Sequence edits to a minibinder against alkylmercury lyase

The target was alkylmercury lyase from Clostridiaceae, or possibly one domain of it.

Target sequence: MNTIAKDLNVKNKCEYYTKEDNILRKAIMNFVIDNKKPFHIEKDLSLLEVDLNIESINESLENLKQNNGFVLNENNEAIFVYPVSALPTNHLVTLEDGRKFNAMCAIDAMGTAFTFNQNIEVKSKCSNTNTEISVEIVDGEIKNYSPSDLHVLHVDLNKYTDWGKNC

Starting binder sequence: MIRYDIFLLTFNEKVYEAVSDFLSDISGDTRVVEEISRNDDGRSMYVILFRGLSEDDARRLVEFLRENFGIPAEFI

Computed backbone of the complex, before any changes:
């Protein structure tokens, strides 16, 4: 049986991501968290500590780019490395190790307990209602939460679209 | 084809039951994962993941929840 955090993280597991892709994606997430800034896919690459050769890194960067693993701005900076945002959001995650970061939505935030294999605290505000929520996830399960009538409804466009080769 | 994923987490049994009734109305191509768990406070937590909803089904579900329970959707 999967934990709630693993179930919430399920959409982050894309069959298009290789083992190397996930190693790189996590390294970039940690860069964004540790440096509190977007990751520049060229200028910051040498700063990553990954056990991958340069050919594998370049291949995985392209595969992640093609498969919605990150979003670049006009300056080739990854402002989102799914599910971590380098930009401010209403969804703050505090990892057990003390680091804090913004997630793209409340559900993504809760799934990061599985992503980082850590207990987390999520503090989030709904953009539509300004309702503030707080969730503590321990051992992959929701342990504490506020308010008592907590609801999370997340709508996401499926990443896969026809890329023209099926047209 | 454009498809939608919907994640619903609630502690309200009536919301869960209403959405479960809604399930009979959606396309058979949609994969649905449901989980019910009991938290330490004795309340049941309900999680439903809809994967691969059509646009019509997604819109109907979002409108249903908003109109009947006041639950707004957050779009990504």
């Amino acid at each position: 049986m999967n934990t709630i955090a693993k179930d919430l993280n399920v959409k982050n597991k894309c069959e298009y991501y290789t083992k190397e892709d996930n190693i790189l994606r996590k390294a970039i997430m940690n860069f964004v968290i540790d440096n509190k800034k977007p990751f520049h896919i060229e200028k910051d690459l040498s700063l990553l500590e990954v056990d991958l050769n340069i050919e594998s890194i370049n291949e995985s960067l392209e595969n992640l780019k093609q498969n919605n693993g990150f979003v670049l701005n006009e300056n080739n900076e990854a402002i989102f490395v799914y599910p971590v945002s380098a930009l401010p959001t209403n969804h703050l995650v505090t990892l057990e190790d003390g680091r804090k970061f913004n997630a793209m939505c409340a559900i993504d935030a809760m799934g990061t307990a599985f992503t980082f294999n850590q207990n987390i605290e999520v503090k989030s505000k709904c953009s539509n209602t300004n309702t503030e929520i707080s969730v503590e996830i321990v051992d992959g399960e929701i342990k504490n939460y506020s308010p008592s009538d907590l609801h999370v409804l997340h709508v996401d466009l499926n990443k896969y679209t026809d890329w023209g080769k099926n047209c | 084809m454009i498809r939608y994923d919907i994640f619903l987490l609630t502690f309200n049994e009536k919301v869960y039951e209403a959405v479960s009734d809604f399930l009979s109305d959606i396309s058979g191509d949609t994969r649905v994962v449901e989980e019910i768990s009991r938290n330490d406070d004795g309340r049941s937590m309900y999680v439903i993941l809809f994967r691969g909803l059509s646009e019509d089904d997604a819109r109907r579900l979002v409108e249903f929840l908003r109109e009947n329970f006041g639950i707004p959707a957050e779009f990504i």

All structures and outcomes below are computational predictions, and none has been checked by experiment.

1. The first candidate, F7T + F11V + P72V, was predicted to strengthen binding greatly and became the best design so far. On the binder's first strand, T7 kept the backbone hydrogen bond to target H154 and the contact with target I107, but no longer reached target L8. Just past that strand, V11 still lay against target Y145 and L150, and added a contact with D149 and a backbone hydrogen bond to L150. Binder V72 touched target T129, as the proline had. Threonine and valine both favor extended backbones and may have improved strand pairing, although no edit could be credited alone.

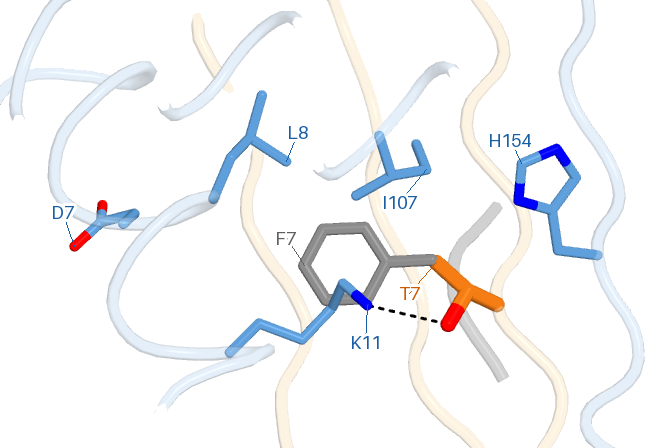
F7T beside target L8, I107 and H154, with the old side chain in gray, the new one in orange and target residues in blue. Dashes in these pictures mark polar contacts in a single prediction; the text follows the consensus of the predictions, so the two can differ.

2. D5R + R38L was predicted to weaken binding severely and was discarded. Binder R5 kept its backbone pairing with target D156, removed a like-charge pairing with that residue and hydrogen-bonded to the backbone of target N12. On the second strand, binder R38 had touched target M1, hydrogen-bonded to the N2 backbone and formed a salt bridge with D7. Leucine kept none of these, making their loss the likelier cause.

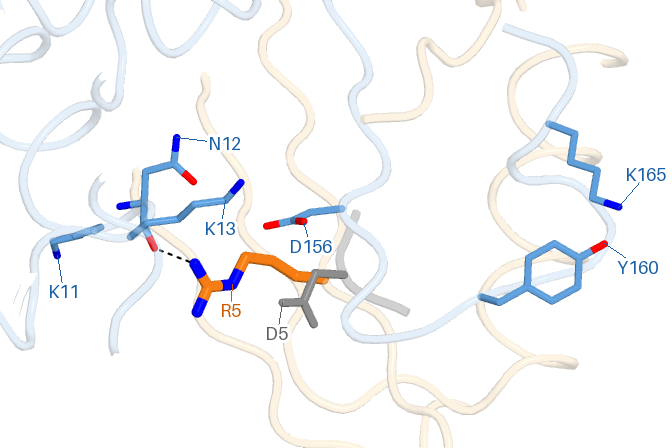
D5R near target N12, D156 and Y160.

3. L8E + D40N + F75M was predicted to be highly damaging and was dropped. Binder L8 and F75 had rested against target L153 and V155, and binder D40 had formed a salt bridge with target K143. The candidate could not be placed reliably on the target, so its contacts were unknown. Burying a glutamate beside L153 was one plausible cost, and neutralizing D40 another.

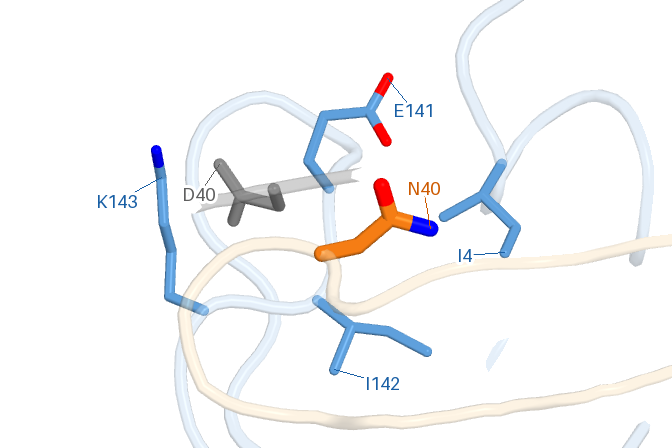
D40N, overlaid on the earlier design's pose, near target I142 and K143.

4. With L49Q + I76F, predicted binding was essentially unchanged, and the edits were not kept. On the third strand, binder Q49 exchanged the leucine's contact with target K11 for a hydrogen bond to the backbone of target D7. At the binder's C-terminus, F76 touched target M104 instead of D156, while keeping the H154 contact and the backbone bond to V155. These exchanges may have roughly balanced.

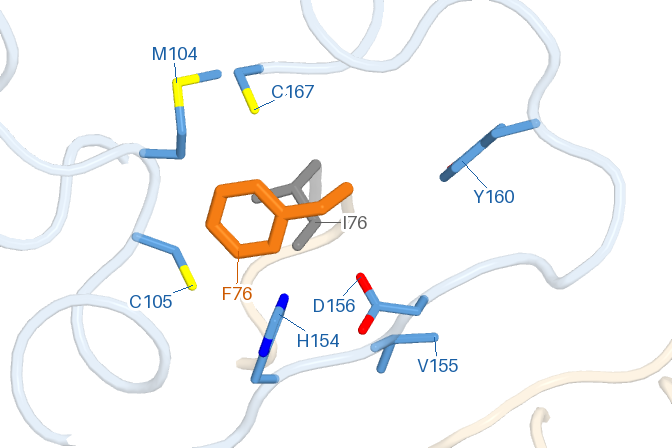
I76F among target M104, H154, V155 and D156.

5. I36L + I71L + F75A was predicted to weaken binding and was set aside. Binder L36 lost the isoleucine's contact with target D7. Binder L71 still met target H151 but no longer L153, and A75 only grazed target V155, which the phenylalanine ring had covered. Each edit reduced packing, so the cost may have been shared. Leucine, despite matching isoleucine in size, did not reproduce its contacts at either site.

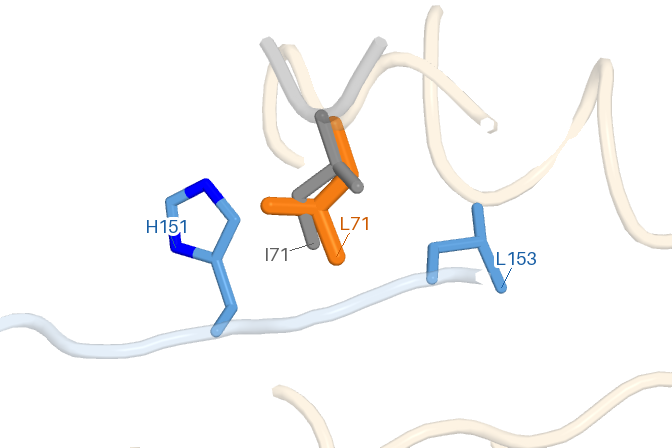
I71L beside target H151 and L153.

6. Weaker binding was predicted for I36Y + A73F, which was not carried forward. In the binder's C-terminal loop, F73 retained the backbone hydrogen bond to target N128 and the contact with L153, and also reached V155. Binder Y36, however, had no lasting hold on the target, and binder L49 lost its contact with target K11. The added aromatic packing may not have offset these losses, or the ring may itself have been too bulky.

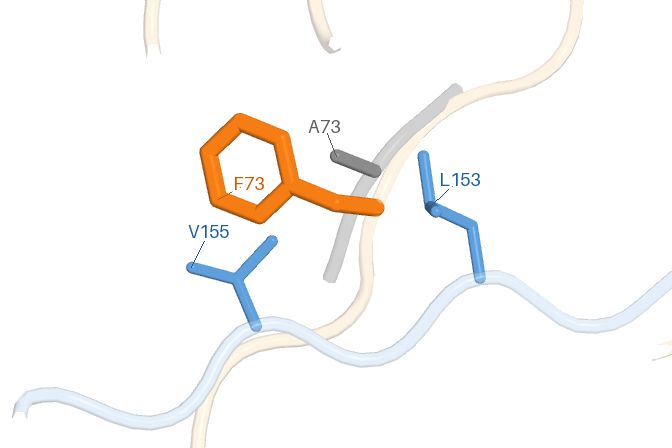
A73F beside target L153 and V155.

7. M1D + I71N was predicted to be damaging and was discarded. Binder D1 lay against target T161, which the methionine had only brushed. Binder N71 lost the isoleucine's packing against target L153 and scarcely reached H151. The binder also shifted: its F75 gained contacts with target H91, A106 and V152, while its V72 and A73 moved off target T129 and L153. Together with candidate 5, this suggested that I71 helped to seat the C-terminal loop.

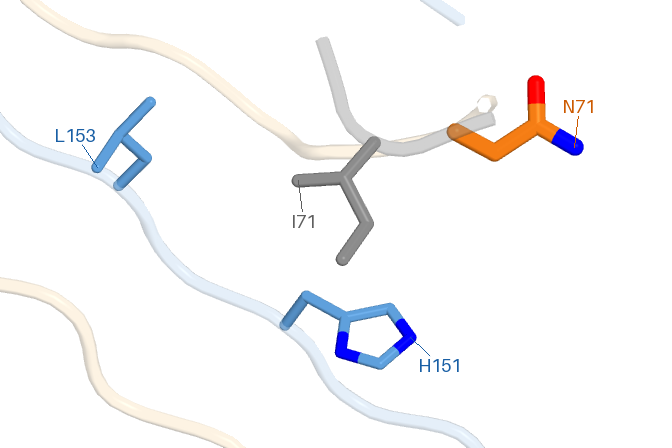
I71N near target H151 and L153.

8. D41W + R43T + V62I was predicted to be tolerated, with no clear gain, and the best design so far stood. Unlike the aspartate, binder W41 engaged the target, lying across V138, E141, I142 and K143. Binder T43 kept the contact with target Y145 but lost the arginine's hydrogen bond to the K143 backbone. On the binder's second helix, I62 sat more closely against target V155. The extra nonpolar contact may only have compensated for lost polar interactions.

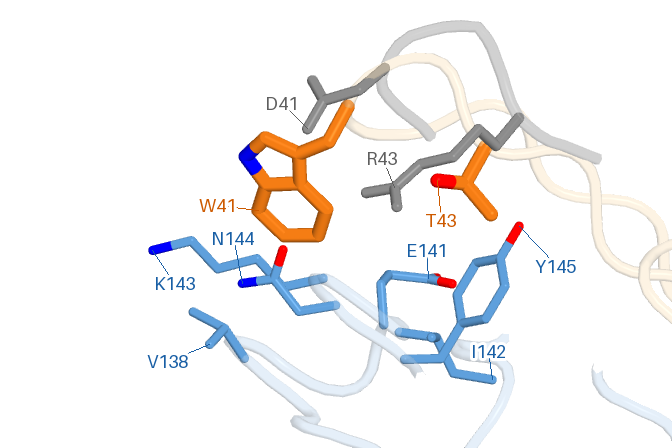
R43T and D41W beside target V138 and E141 through Y145.

9. A large loss of binding was predicted for D5P + T7L + V11M, and it was dropped. The original residues had formed backbone hydrogen bonds with target D156, H154 and L150, respectively. No dependable pose emerged for the candidate. Proline lacks an amide hydrogen and fits poorly within a paired strand, which made it the leading suspect, though the other edits could have contributed.

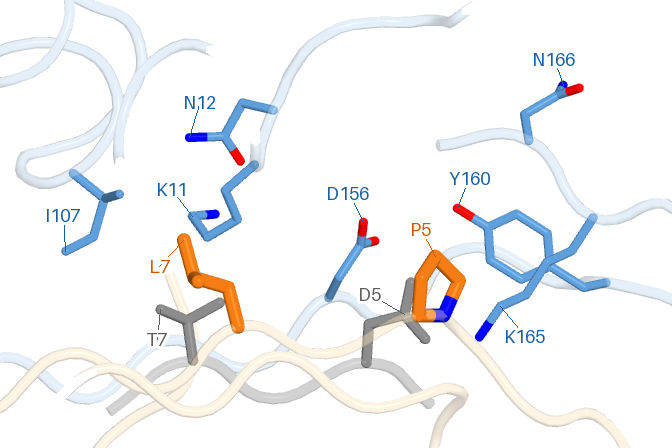
T7L and D5P, overlaid on the earlier design's pose, near target I107 and D156.

10. D5N + V15L was predicted to weaken binding and was not kept. Binder N5 preserved the backbone pairing with target D156 without the like charge. On the first helix, binder L15 only skimmed target H151, as the valine had. Elsewhere, binder T10 gained contacts with target L150 and H151, while binder N12 and I76 lost theirs with target D149 and D156. These mixed changes did not clearly explain the result.

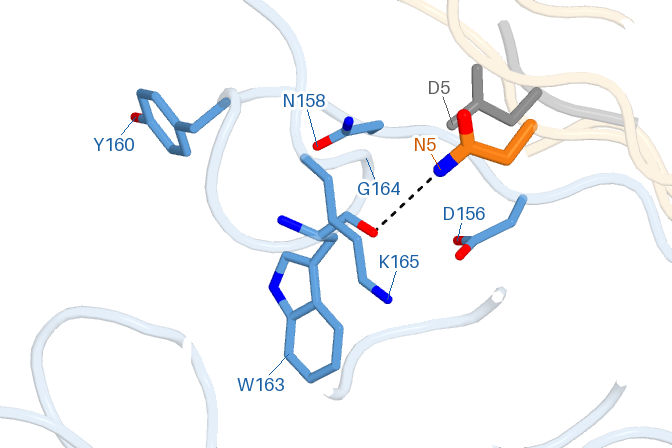
D5N near target D156, N158 and Y160.

11. L9D + D40E was predicted to be severely damaging and was discarded. Binder L9 had filled a hydrophobic patch formed by target I107, M110 and L150 while pairing with the V152 backbone. The candidate's position on the target was too uncertain to yield contacts. Glutamate at binder position 40 retained the charge needed for the salt bridge with target K143, so the likelier problem was an aspartate in that nonpolar patch.

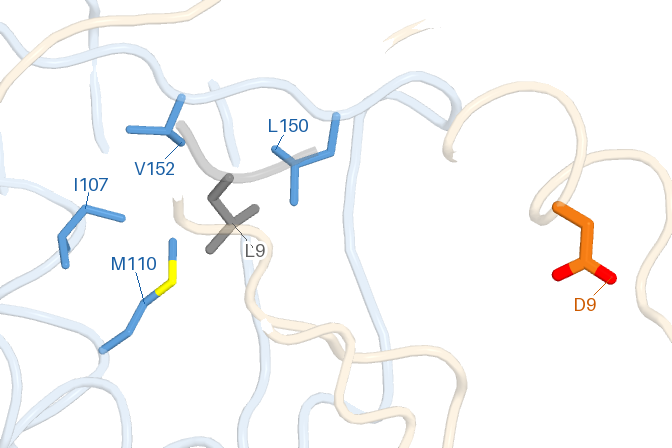
L9D, overlaid on the earlier design's pose, among target I107, M110, L150 and V152.

12. D5R + T7V left predicted binding about the same and was not adopted. Binder V7, similar in shape to threonine, kept the contact with target I107 and the backbone bond to H154. Binder R5 again paired with the backbone of target D156, but formed no salt bridge. That arginine was tolerated here pointed further to R38L as the main liability in candidate 2.

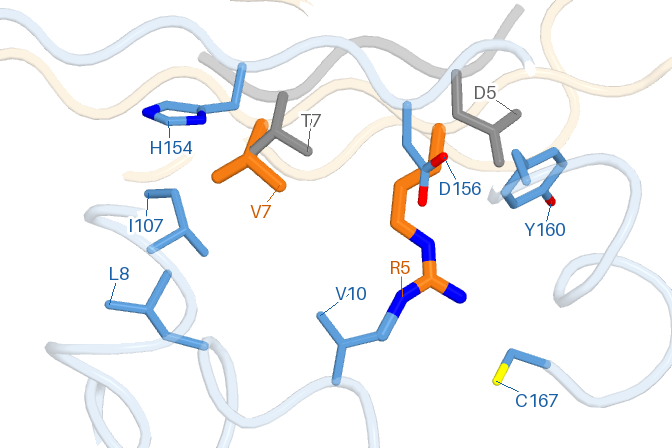
D5R and T7V beside target I107, H154 and D156.

13. D5W + T7Y + D40V was predicted to be neutral, leaving the best design so far in place. Binder W5 reached target N158 and W163, binder Y7 lay against target I107 and H154, and both kept their backbone pairing. Binder V40 traded the salt bridge with target K143 for nonpolar contact with I142 and Y145, while binder R43 and M45 lost packing against target Y145 and I4. Position 7 could evidently accommodate a ring, and the salt bridge appeared replaceable, which made D40 a less likely culprit in candidates 3 and 11.

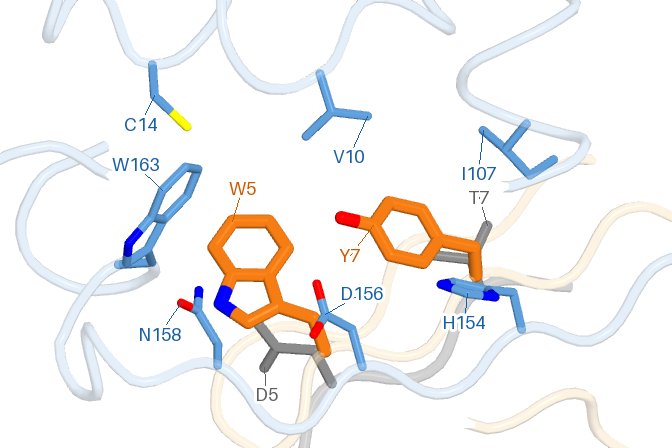
T7Y and D5W among target I107, H154, D156, N158 and W163.

14. D5M + I76N was predicted to be advantageous and became the best design so far. Binder M5 kept the backbone bond to target D156 and laid an uncharged, flexible side chain against it. Binder N76 gave up the isoleucine's contact with D156 but added a hydrogen bond to target H154, whose ring suits a polar partner. Either edit could have supplied the gain. Relief of charge repulsion alone seemed insufficient, since candidates with arginine, asparagine or tryptophan at position 5 had not improved.

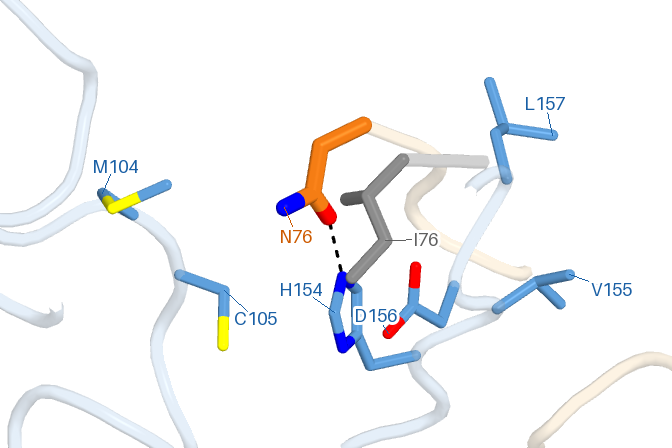
I76N beside target H154, V155 and D156.

15. Y4W + N12K was predicted to weaken binding sharply and was dropped. Binder Y4 had made only glancing contact with target V155 and D156, whereas W4 lay against target H151 in a different binding pose. Neither asparagine nor lysine at binder position 12 engaged the target consistently. The larger ring may have disturbed the start of the binder's first strand, but the contacts did not reveal why the pose changed.

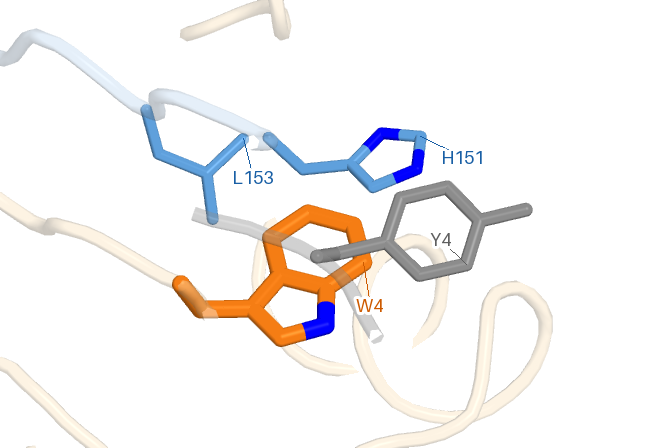
Y4W near target H151 and L153, with the earlier binder overlaid on the new pose.

16. For I36Y + R38L, the predicted effect was highly damaging, and the edits were discarded. Binder I36 had rested against target D7, and binder R38 had formed a salt bridge with it. No trustworthy placement was obtained for the candidate. Both edits had appeared in earlier unfavorable candidates, consistent with a need for the second strand to hold the target's N-terminal region.

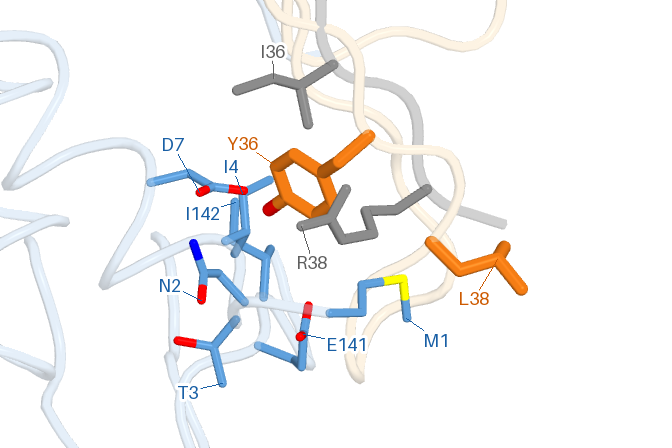
R38L and I36Y, overlaid on the earlier design's pose, near target M1, N2, D7 and E141.

17. L23A + L49I was predicted to strengthen binding, and both edits were kept. Binder position 23, on the first helix, had no persistent target contact before or after. Binder I49 just brushed target D7, where the leucine had by then made no stable contact. The interface thus did not explain the gain. Alanine favors helices and isoleucine favors strands, so an effect on the binder's own fold was possible.

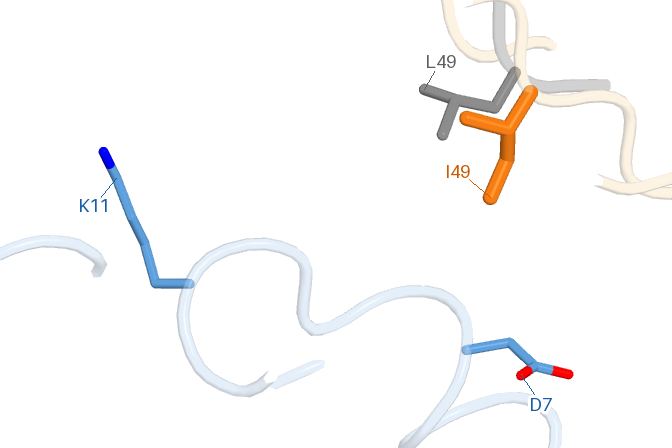
L49I near target D7 and K11.

Candidate 17 was the best design overall, combining the edits of candidates 1, 14 and 17. It was predicted to bind far more strongly than the starting design, with a confidently modelled interface.

Final binder sequence: MIRYMITLLTVNEKVYEAVSDFASDISGDTRVVEEISRNDDGRSMYVIIFRGLSEDDARRLVEFLRENFGIVAEFN

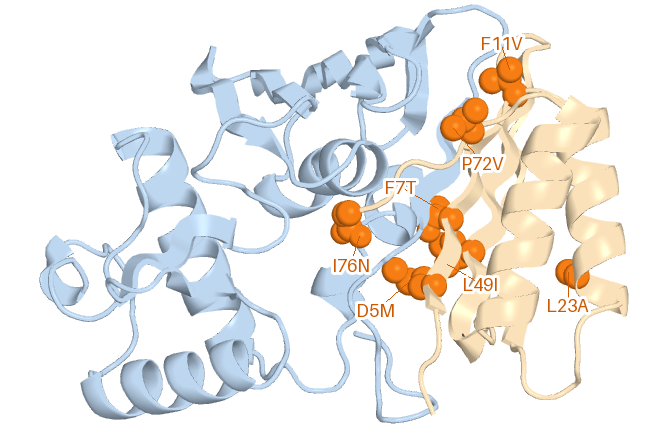
The final complex, with the target in pale blue, the binder in pale orange and side chains that differ from the start as orange spheres.

Overall, the predictions favored backbone pairing along target L150 to D156, supplied by binder positions 5, 7, 9 and 11 and by the C-terminal loop. They favored hydrophobic side chains at binder L8 and I71 against target L153, at L9 against target M110 and L150, and at F75 against target V155. Valine suited position 11, while position 7 accepted threonine, valine or tyrosine. Methionine at position 5 and a hydrogen-bonding asparagine at 76 were favored as a pair. On the second strand, the predictions favored isoleucine at 36 against target D7 and arginine at 38, whose salt bridge in the final model was with target E141.

Because edits were always combined, individual liabilities remained inferences. The predictions argued against acidic residues at binder positions 8 and 9, proline in the pairing strand, and replacing I36, R38 or I71. Added aromatic bulk at positions 5, 41, 73 or 76 made new contacts, but none of those candidates was predicted to bind better.